# Mutating a nanobody against a DUF3343 domain-containing protein

Target, a DUF3343 domain-containing protein from Tissierellia: MEFDCIITFDTMSYVLKFEKVLKQNNIKVQLKPVPREFSSSCGTCGAIYSEDLEKALSICKSEKIRYDEIFQLNK

Starting nanobody, numbered sequentially along the chain: QVQLQESGGGLVQPGGSLRLSCAASGSISSLDTIGWYRQPPGKQREWVATINRSGYINYADSVKGRFAISRDNAKNTVYLQMNDLKPEDTAVYYCNAIAYGDISWGQGTQVTVSS

A model of the two together, with the target as the first chain:
Amino acid sequence: MEFDCIITFDTMSYVLKFEKVLKQNNIKVQLKPVPREFSSSCGTCGAIYSEDLEKALSICKSEKIRYDEIFQLNK
Amino acid sequence: QVQLQESGGGLVQPGGSLRLSCAASGSISSLDTIGWYRQPPGKQREWVATINRSGYINYADSVKGRFAISRDNAKNTVYLQMNDLKPEDTAVYYCNAIAYGDISWGQGTQVTVSS
Repeated sequence: MEFDCIITFDTMSYVLKFEKVLKQNNIKVQLKPVPREFSSSCGTCGAIYSEDLEKALSICKSEKIRYDEIFQLNK
Repeated sequence: QVQLQESGGGLVQPGGSLRLSCAASGSISSLDTIGWYRQPPGKQREWVATINRSGYINYADSVKGRFAISRDNAKNTVYLQMNDLKPEDTAVYYCNAIAYGDISWGQGTQVTVSS
């Protein structure tokens, strides 16, 4: 089962906090280089399953983690 | 939370076309994402197509090349042009938006592709 959703961030601090809090909430997440075709201030993004997107965004809101863009990938 | 209303569903023969519309209660240009999902009879809801804030568009493999998503920011409306329709495209189609981390769903519009 492949990660099918990418979330980008403005800063490395936000992407690191994103990984930390998602892991604390037992949500699978992988940090990856932002794909070449996307422009981003931070070169690292978080990859998750799209089924977890709603919970992940709720956690971002409660933890004051500012994300930039959401990319739904092929599946 | 943005309110979404779908329209344009109906009965169509295989090989036919339909255009779905989703009217939003507010500006769609600032949404994180807006797009379409569908729920075939007896199956779970599945993703169809999405436009994100920067205008990146992607499609499920099953509809790529046949469906086209677009938006009209002045009318706060997103469209799904469905061409070369097949019986397996039969589903309730839902408009979906993400705004500032909040997810909104429309009520759905039925598309039936049948002889």

All structures and changes in binding described here are computational predictions, not measurements.

## Step 1: T33L

Thr33, in the nanobody's CDR1, packs against target Ile70. Replacing it with leucine improves predicted binding, and this design becomes the running best. Leu33 only grazes target Leu53 and Ile70, while nanobody Asp61 gains a hydrogen bond to target Asn74. A nonpolar side chain may suit these greasy neighbors, although such light contact does not fully explain the gain.

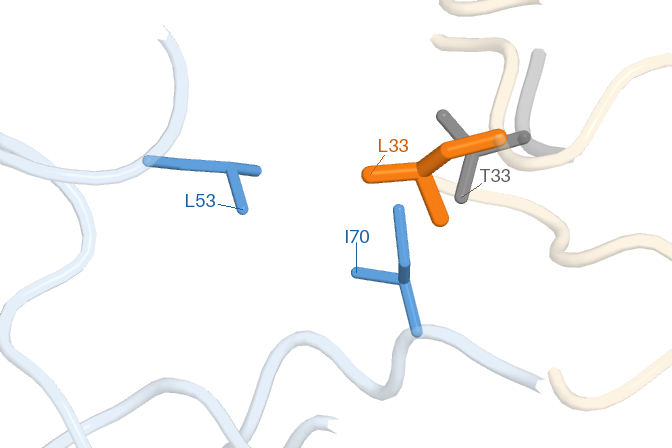
T33L beside target Leu53 and Ile70, with the old side chain gray, the new one orange and target residues blue. Here and below, any dashes link polar atoms that lie close in one sampled model; the text goes by what most predictions agree on, which may be fewer bonds.

## Step 2: R53Q+N58I

In CDR2, Arg53 forms salt bridges with target Asp68 and Glu69 and hydrogen-bonds to the Asp68 backbone. Asn58 hydrogen-bonds to the backbone of target Gln72.

The double mutant is predicted to bind far worse. Gln53 hardly reaches the two acids, and nanobody Asn52 loses its hydrogen bond to Glu69. Ile58 rests against target Gln72, Leu73 and Asn74, but its side chain cannot hydrogen-bond. Either loss of polar contact could be responsible.

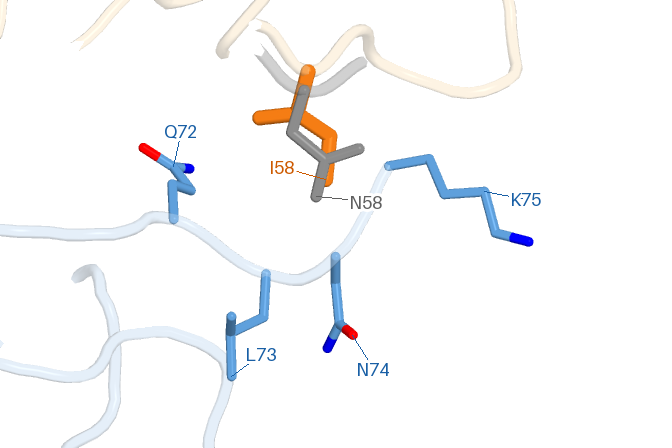
N58I with target Gln72, Leu73, Asn74 and Lys75.

## Step 3: S54E+Y59L+G101A

The backbones of Ser54 (CDR2) and Gly101 (CDR3) hydrogen-bond to target Glu69 and Tyr67, respectively, while Tyr59 (CDR2) brushes target Asn74.

Predicted binding is greatly reduced. Both backbone bonds survive, Leu59 adds another to Asn74, and Ala101 packs against target Leu57 and Lys61. However, Glu54 brings a negative charge close to Glu69. Repulsion is a plausible cause, though this combination cannot isolate it.

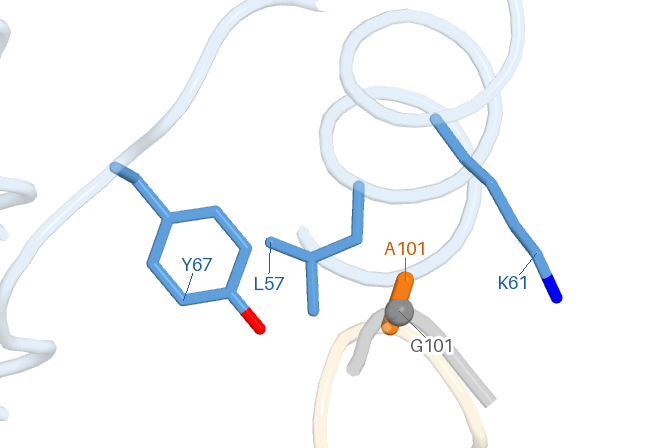
G101A with target Leu57, Lys61 and Tyr67.

## Step 4: S54D

Nanobody Ser54, with its backbone bond to target Glu69, now changes alone to aspartate. The mutation is predicted to be very damaging. Asp54 sits against Glu69, and the backbone bond is gone. Two different acids at this position have now accompanied large losses, suggesting that Glu69 repels a negatively charged neighbor.

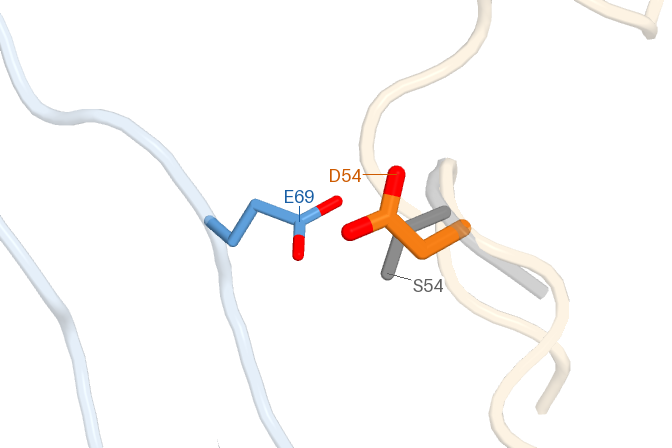
S54D next to target Glu69.

## Step 5: R53I+I103W

Nanobody Arg53 pairs with target Asp68 and Glu69, and Ile103, in CDR3, lies against target Glu54. With both replaced, the nanobody is predicted to bind worse.

Ile53 still touches Glu69 but forms no salt bridges, and nanobody Asn52 again loses its bond to that acid. Trp103 spreads across target Leu53 and Glu54. The added packing probably cannot make up for the missing charge pairs.

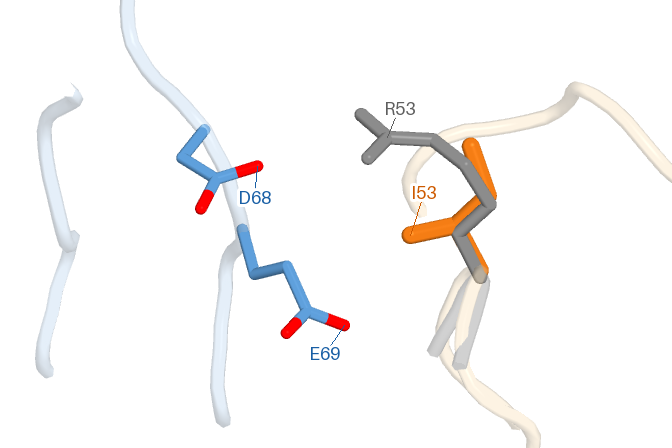
R53I with target Asp68 and Glu69.

## Step 6: Y59L

Nanobody Tyr59 makes only glancing contact with target Asn74. On its own, the change to leucine is predicted to be harmful. Leu59 has no lasting contact with the target. Elsewhere, nanobody Thr50 gains packing against target Gln72, and Arg53 loses its packing against target Glu69. The tyrosine may help position CDR2, and its replacement may have contributed to the loss in step 3.

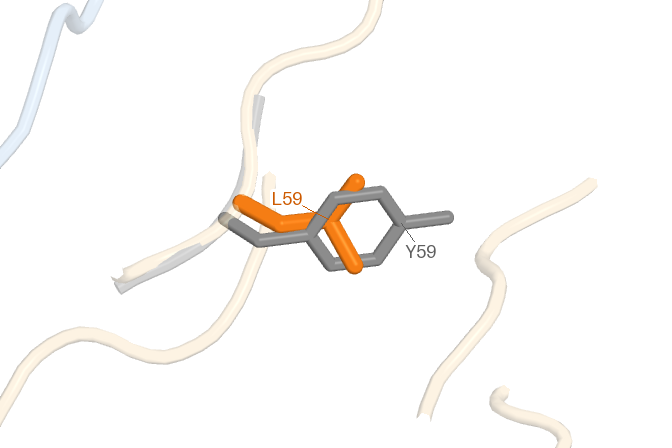
Y59L, with no target residue near enough to be drawn.

## Step 7: R53W

Tryptophan replaces nanobody Arg53, the partner of target Asp68 and Glu69. Predicted binding is sharply reduced, and the nanobody can no longer be placed reliably on the target, so its new contacts are unknown. Tryptophan is large and can donate a hydrogen bond, but it lacks the positive charge that these acids appear to need.

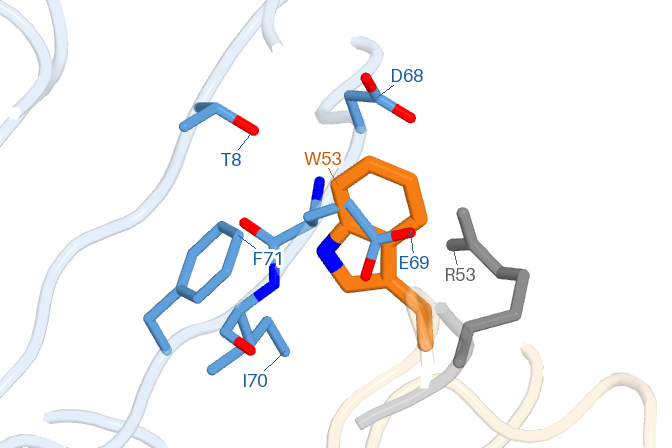
R53W laid onto the earlier design's pose, with target Thr8, Asp68, Glu69, Ile70 and Phe71.

## Step 8: I103V

Nanobody Ile103, which packs against target Glu54, is shortened by one carbon. Predicted binding is essentially unchanged, and the running best keeps isoleucine. Val103 makes the same contact, so the extra carbon seems to contribute little.

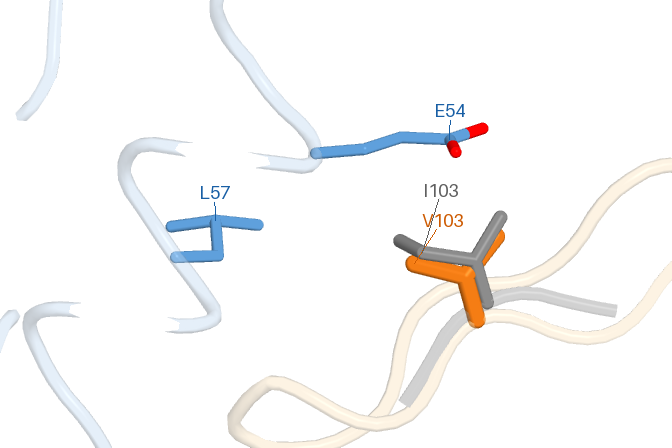
I103V with target Glu54 and Leu57.

## Step 9: T50Q+Y56I+N58V

Three CDR2 residues change together. Thr50 skims target Gln72, Tyr56 packs against target Phe38 and Phe71, and Asn58 hydrogen-bonds to the Gln72 backbone.

This variant is predicted to bind far worse, and no dependable model of the complex emerges. Removing an aromatic ring from two phenylalanines, losing a hydrogen-bonding amide or crowding position 50 could each contribute.

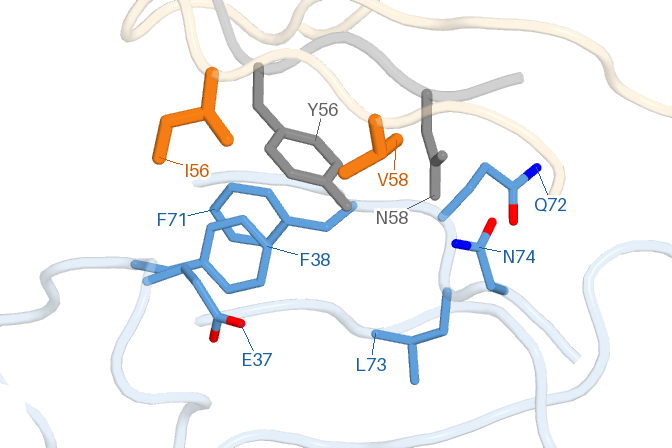
Y56I and N58V with target Glu37, Phe38, Phe71, Gln72, Leu73 and Asn74.

## Step 10: R53F+S54R

These mutations shift the CDR2 arginine along by one position. Beforehand, Arg53 bridges target Asp68 and Glu69, and the Ser54 backbone bonds to Glu69.

The pair is predicted to be highly damaging, and the binding orientation becomes uncertain. Although net charge is preserved, Arg54 does not rescue the design. The exact placement of the charge may matter, or the two bulky side chains may simply fit poorly.

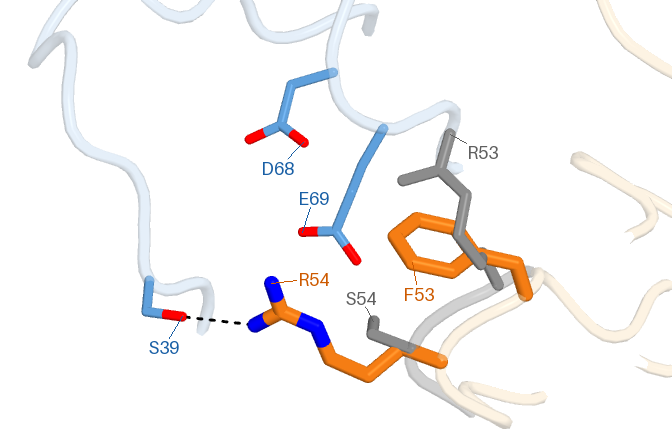
R53F and S54R with target Ser39, Asp68 and Glu69.

## Step 11: D32S

Asp32, in CDR1, both packs against target Tyr67 and hydrogen-bonds to it. Serine here reduces predicted binding. Ser32 touches target Ile70 instead, as does nanobody Leu33, and the backbones of nanobody Ala99 and Gly101 gain bonds to target Tyr67 and Lys61, respectively. These additions apparently do not replace the aspartate's hold on Tyr67.

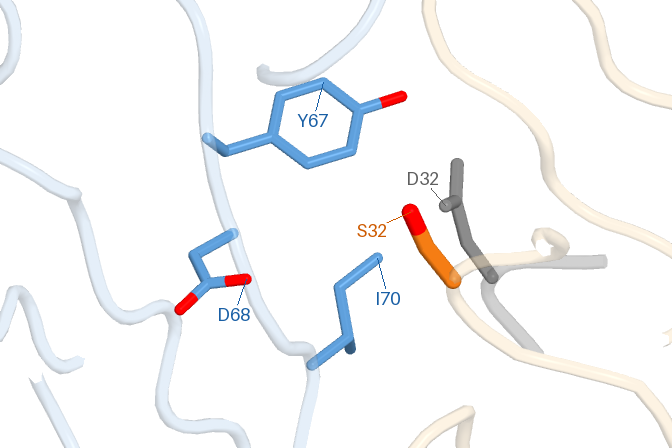
D32S with target Tyr67, Asp68 and Ile70.

## Step 12: T50V+I98W+G101R

Nanobody Thr50 lightly touches target Gln72. In CDR3, Ile98 nestles among target Leu53, Leu57 and Ile70, and the Gly101 backbone bonds to target Tyr67.

Together the mutations are predicted to be harmful. Val50 packs against Gln72, but Trp98 leaves Leu53 and Ile70 to lie on target Glu54 and Leu57. The Arg101 backbone bonds to target Lys61 instead of Tyr67, and nanobody Ser54 loses its backbone bond to target Glu69. The larger side chains may displace CDR3 from its hydrophobic patch, though no single mutation can be blamed.

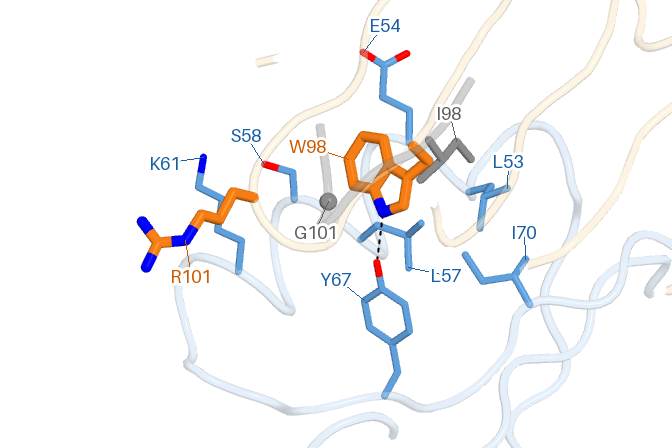
I98W and G101R with target Leu53, Glu54, Leu57, Ser58, Lys61, Tyr67 and Ile70.

## Step 13: R53P

Proline takes the place of nanobody Arg53 and its links to target Asp68 and Glu69. The nanobody is predicted to bind much worse, with no trustworthy placement on the target. Proline may distort the loop, but all five replacements tried here remove the positive charge, which is the simplest shared explanation for their losses.

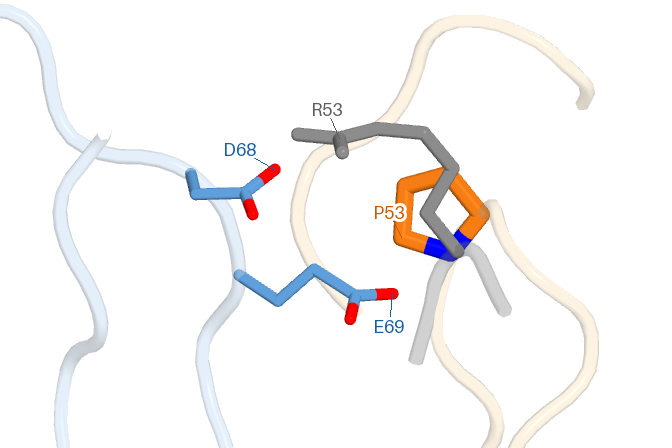
R53P with target Asp68 and Glu69.

## Step 14: D32S+L33T+I103T

Nanobody Asp32 bonds to target Tyr67, Leu33 grazes target Leu53 and Ile70, and Ile103 packs against target Glu54. Changing all three greatly reduces predicted binding.

Ser32 turns to the target's Asp68 backbone and Ile70, while both threonines make only faint contact. Nanobody Asn52 also loses its bond to the Ile70 backbone. The result fits earlier steps, since D32S was unfavorable alone and L33T undoes step 1. The share due to I103T is unknown.

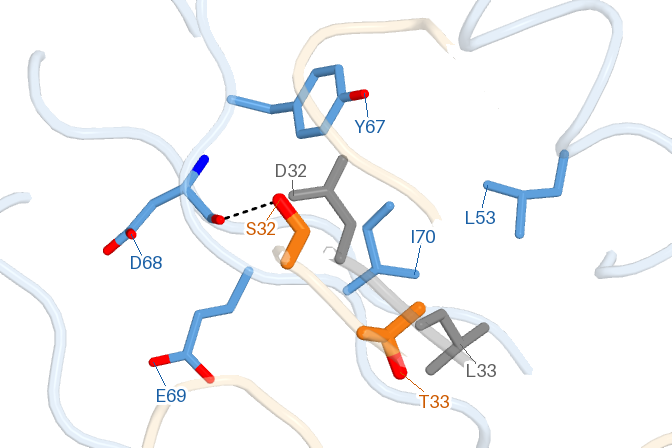
D32S and L33T with target Leu53, Tyr67, Asp68, Glu69 and Ile70.

## Step 15: I34V+A99L+G101A

Neither Ile34 (CDR1) nor Ala99 (CDR3) contacts the target consistently, and nanobody Gly101 bonds to target Tyr67 through its backbone. The combination is predicted to be advantageous, and all three mutations enter the running best.

Val34 and Leu99 still make no regular target contact. Ala101 keeps the backbone bond and packs against target Leu57, which nanobody Ile103 now reaches too. Better coverage of that leucine is a likely reason, although the other two mutations could help by shaping the loops. G101A also appeared in step 3, where its companions may have masked a benefit.

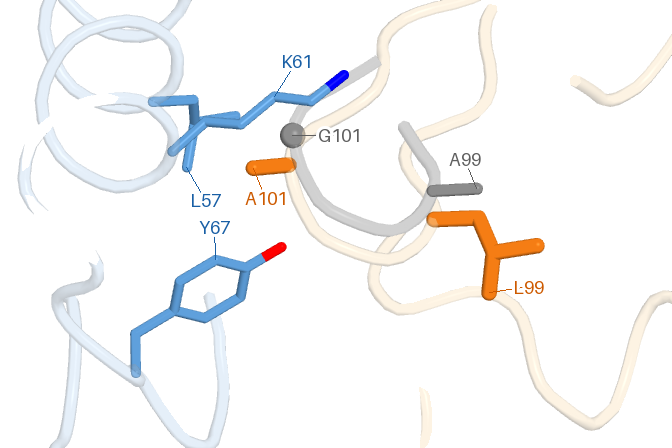
G101A and A99L with target Leu57, Lys61 and Tyr67.

## Step 16: T50S+S54G

Nanobody Thr50 brushes target Gln72. In the current running best, Ser54 bonds to target Glu69 through both backbone and side chain.

Trimming both residues is predicted to be tolerated, with no clear gain, so neither mutation is kept. Ser50 still brushes Gln72 and Gly54 retains the backbone bond, though nanobody Asn52 stops packing against target Phe71. The Ser54 hydroxyl therefore seems dispensable.

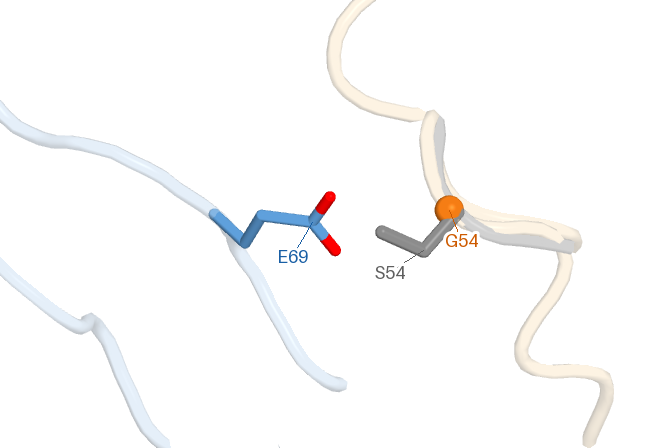
S54G next to target Glu69.

## Step 17: I28V+Y100R

Ile28, in CDR1, has no persistent target contact, and Tyr100, in CDR3, only skims target Tyr67. Predicted binding is improved, and the pair is carried forward.

Val28 remains out of contact and Arg100 likewise skims Tyr67, so the contacts do not explain the gain. Added positive charge might suit the acidic surface of the target, but neither mutation is tested alone.

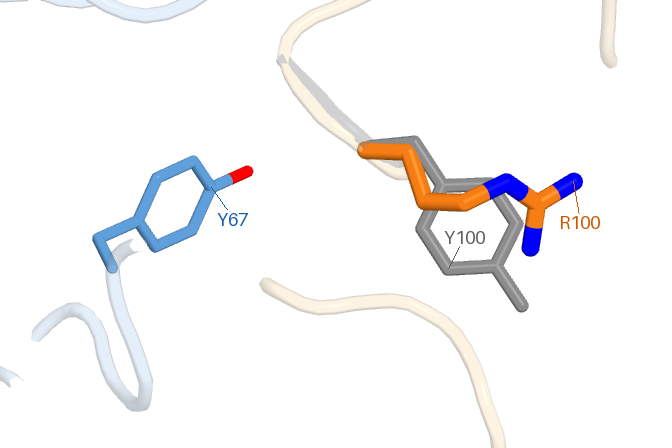
Y100R beside target Tyr67.

## The final design

The best design overall carries I28V+T33L+I34V+A99L+Y100R+G101A. It is predicted to bind far better than the starting nanobody, and its interface is modelled with confidence.

Final sequence: QVQLQESGGGLVQPGGSLRLSCAASGSVSSLDLVGWYRQPPGKQREWVATINRSGYINYADSVKGRFAISRDNAKNTVYLQMNDLKPEDTAVYYCNAILRADISWGQGTQVTVSS

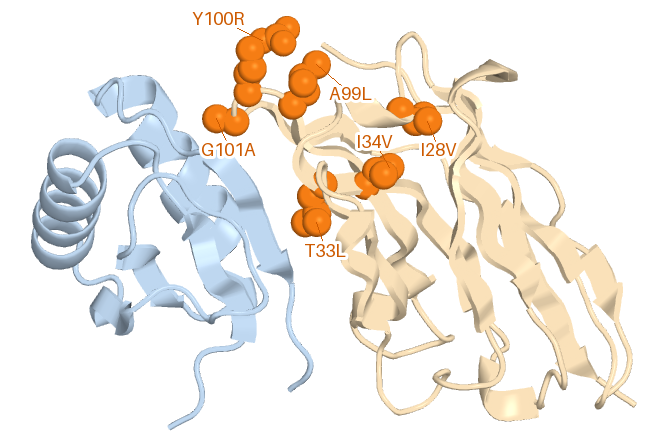
The final complex, with the target pale blue, the nanobody pale orange and side chains that differ from the start as orange spheres.

## What this target wants from a binder

The predictions favor a polar CDR2 along the target strand from Asp68 to Gln72. The clearest preference is for nanobody Arg53, which pairs with both Asp68 and Glu69. Beside it, Asn52 bonds to Glu69 and the Ile70 backbone, and position 54 does best with a small, neutral residue such as serine or glycine. Nanobody Tyr56 supplies an aromatic ring to target Phe38, Phe71 and Leu73, while Asn58 and framework Trp47 engage target Gln72, although none of these three is varied alone.

Around target Leu53, Leu57 and Ile70, the predictions favor aliphatic side chains: nanobody Leu33, Ile98, a small Ala101, and isoleucine or valine at 103. Two nanobody acids border this patch, with Asp32 bonding to target Tyr67 and the unvaried Asp102 pairing with target Lys61.

The changes to avoid, on these predictions, are removing the charge at nanobody position 53, placing an acid at 54, shortening Asp32 to serine and replacing Tyr59 with leucine. Bulky residues at 98 and 101 also look unfavorable, though that evidence comes from a single combined variant.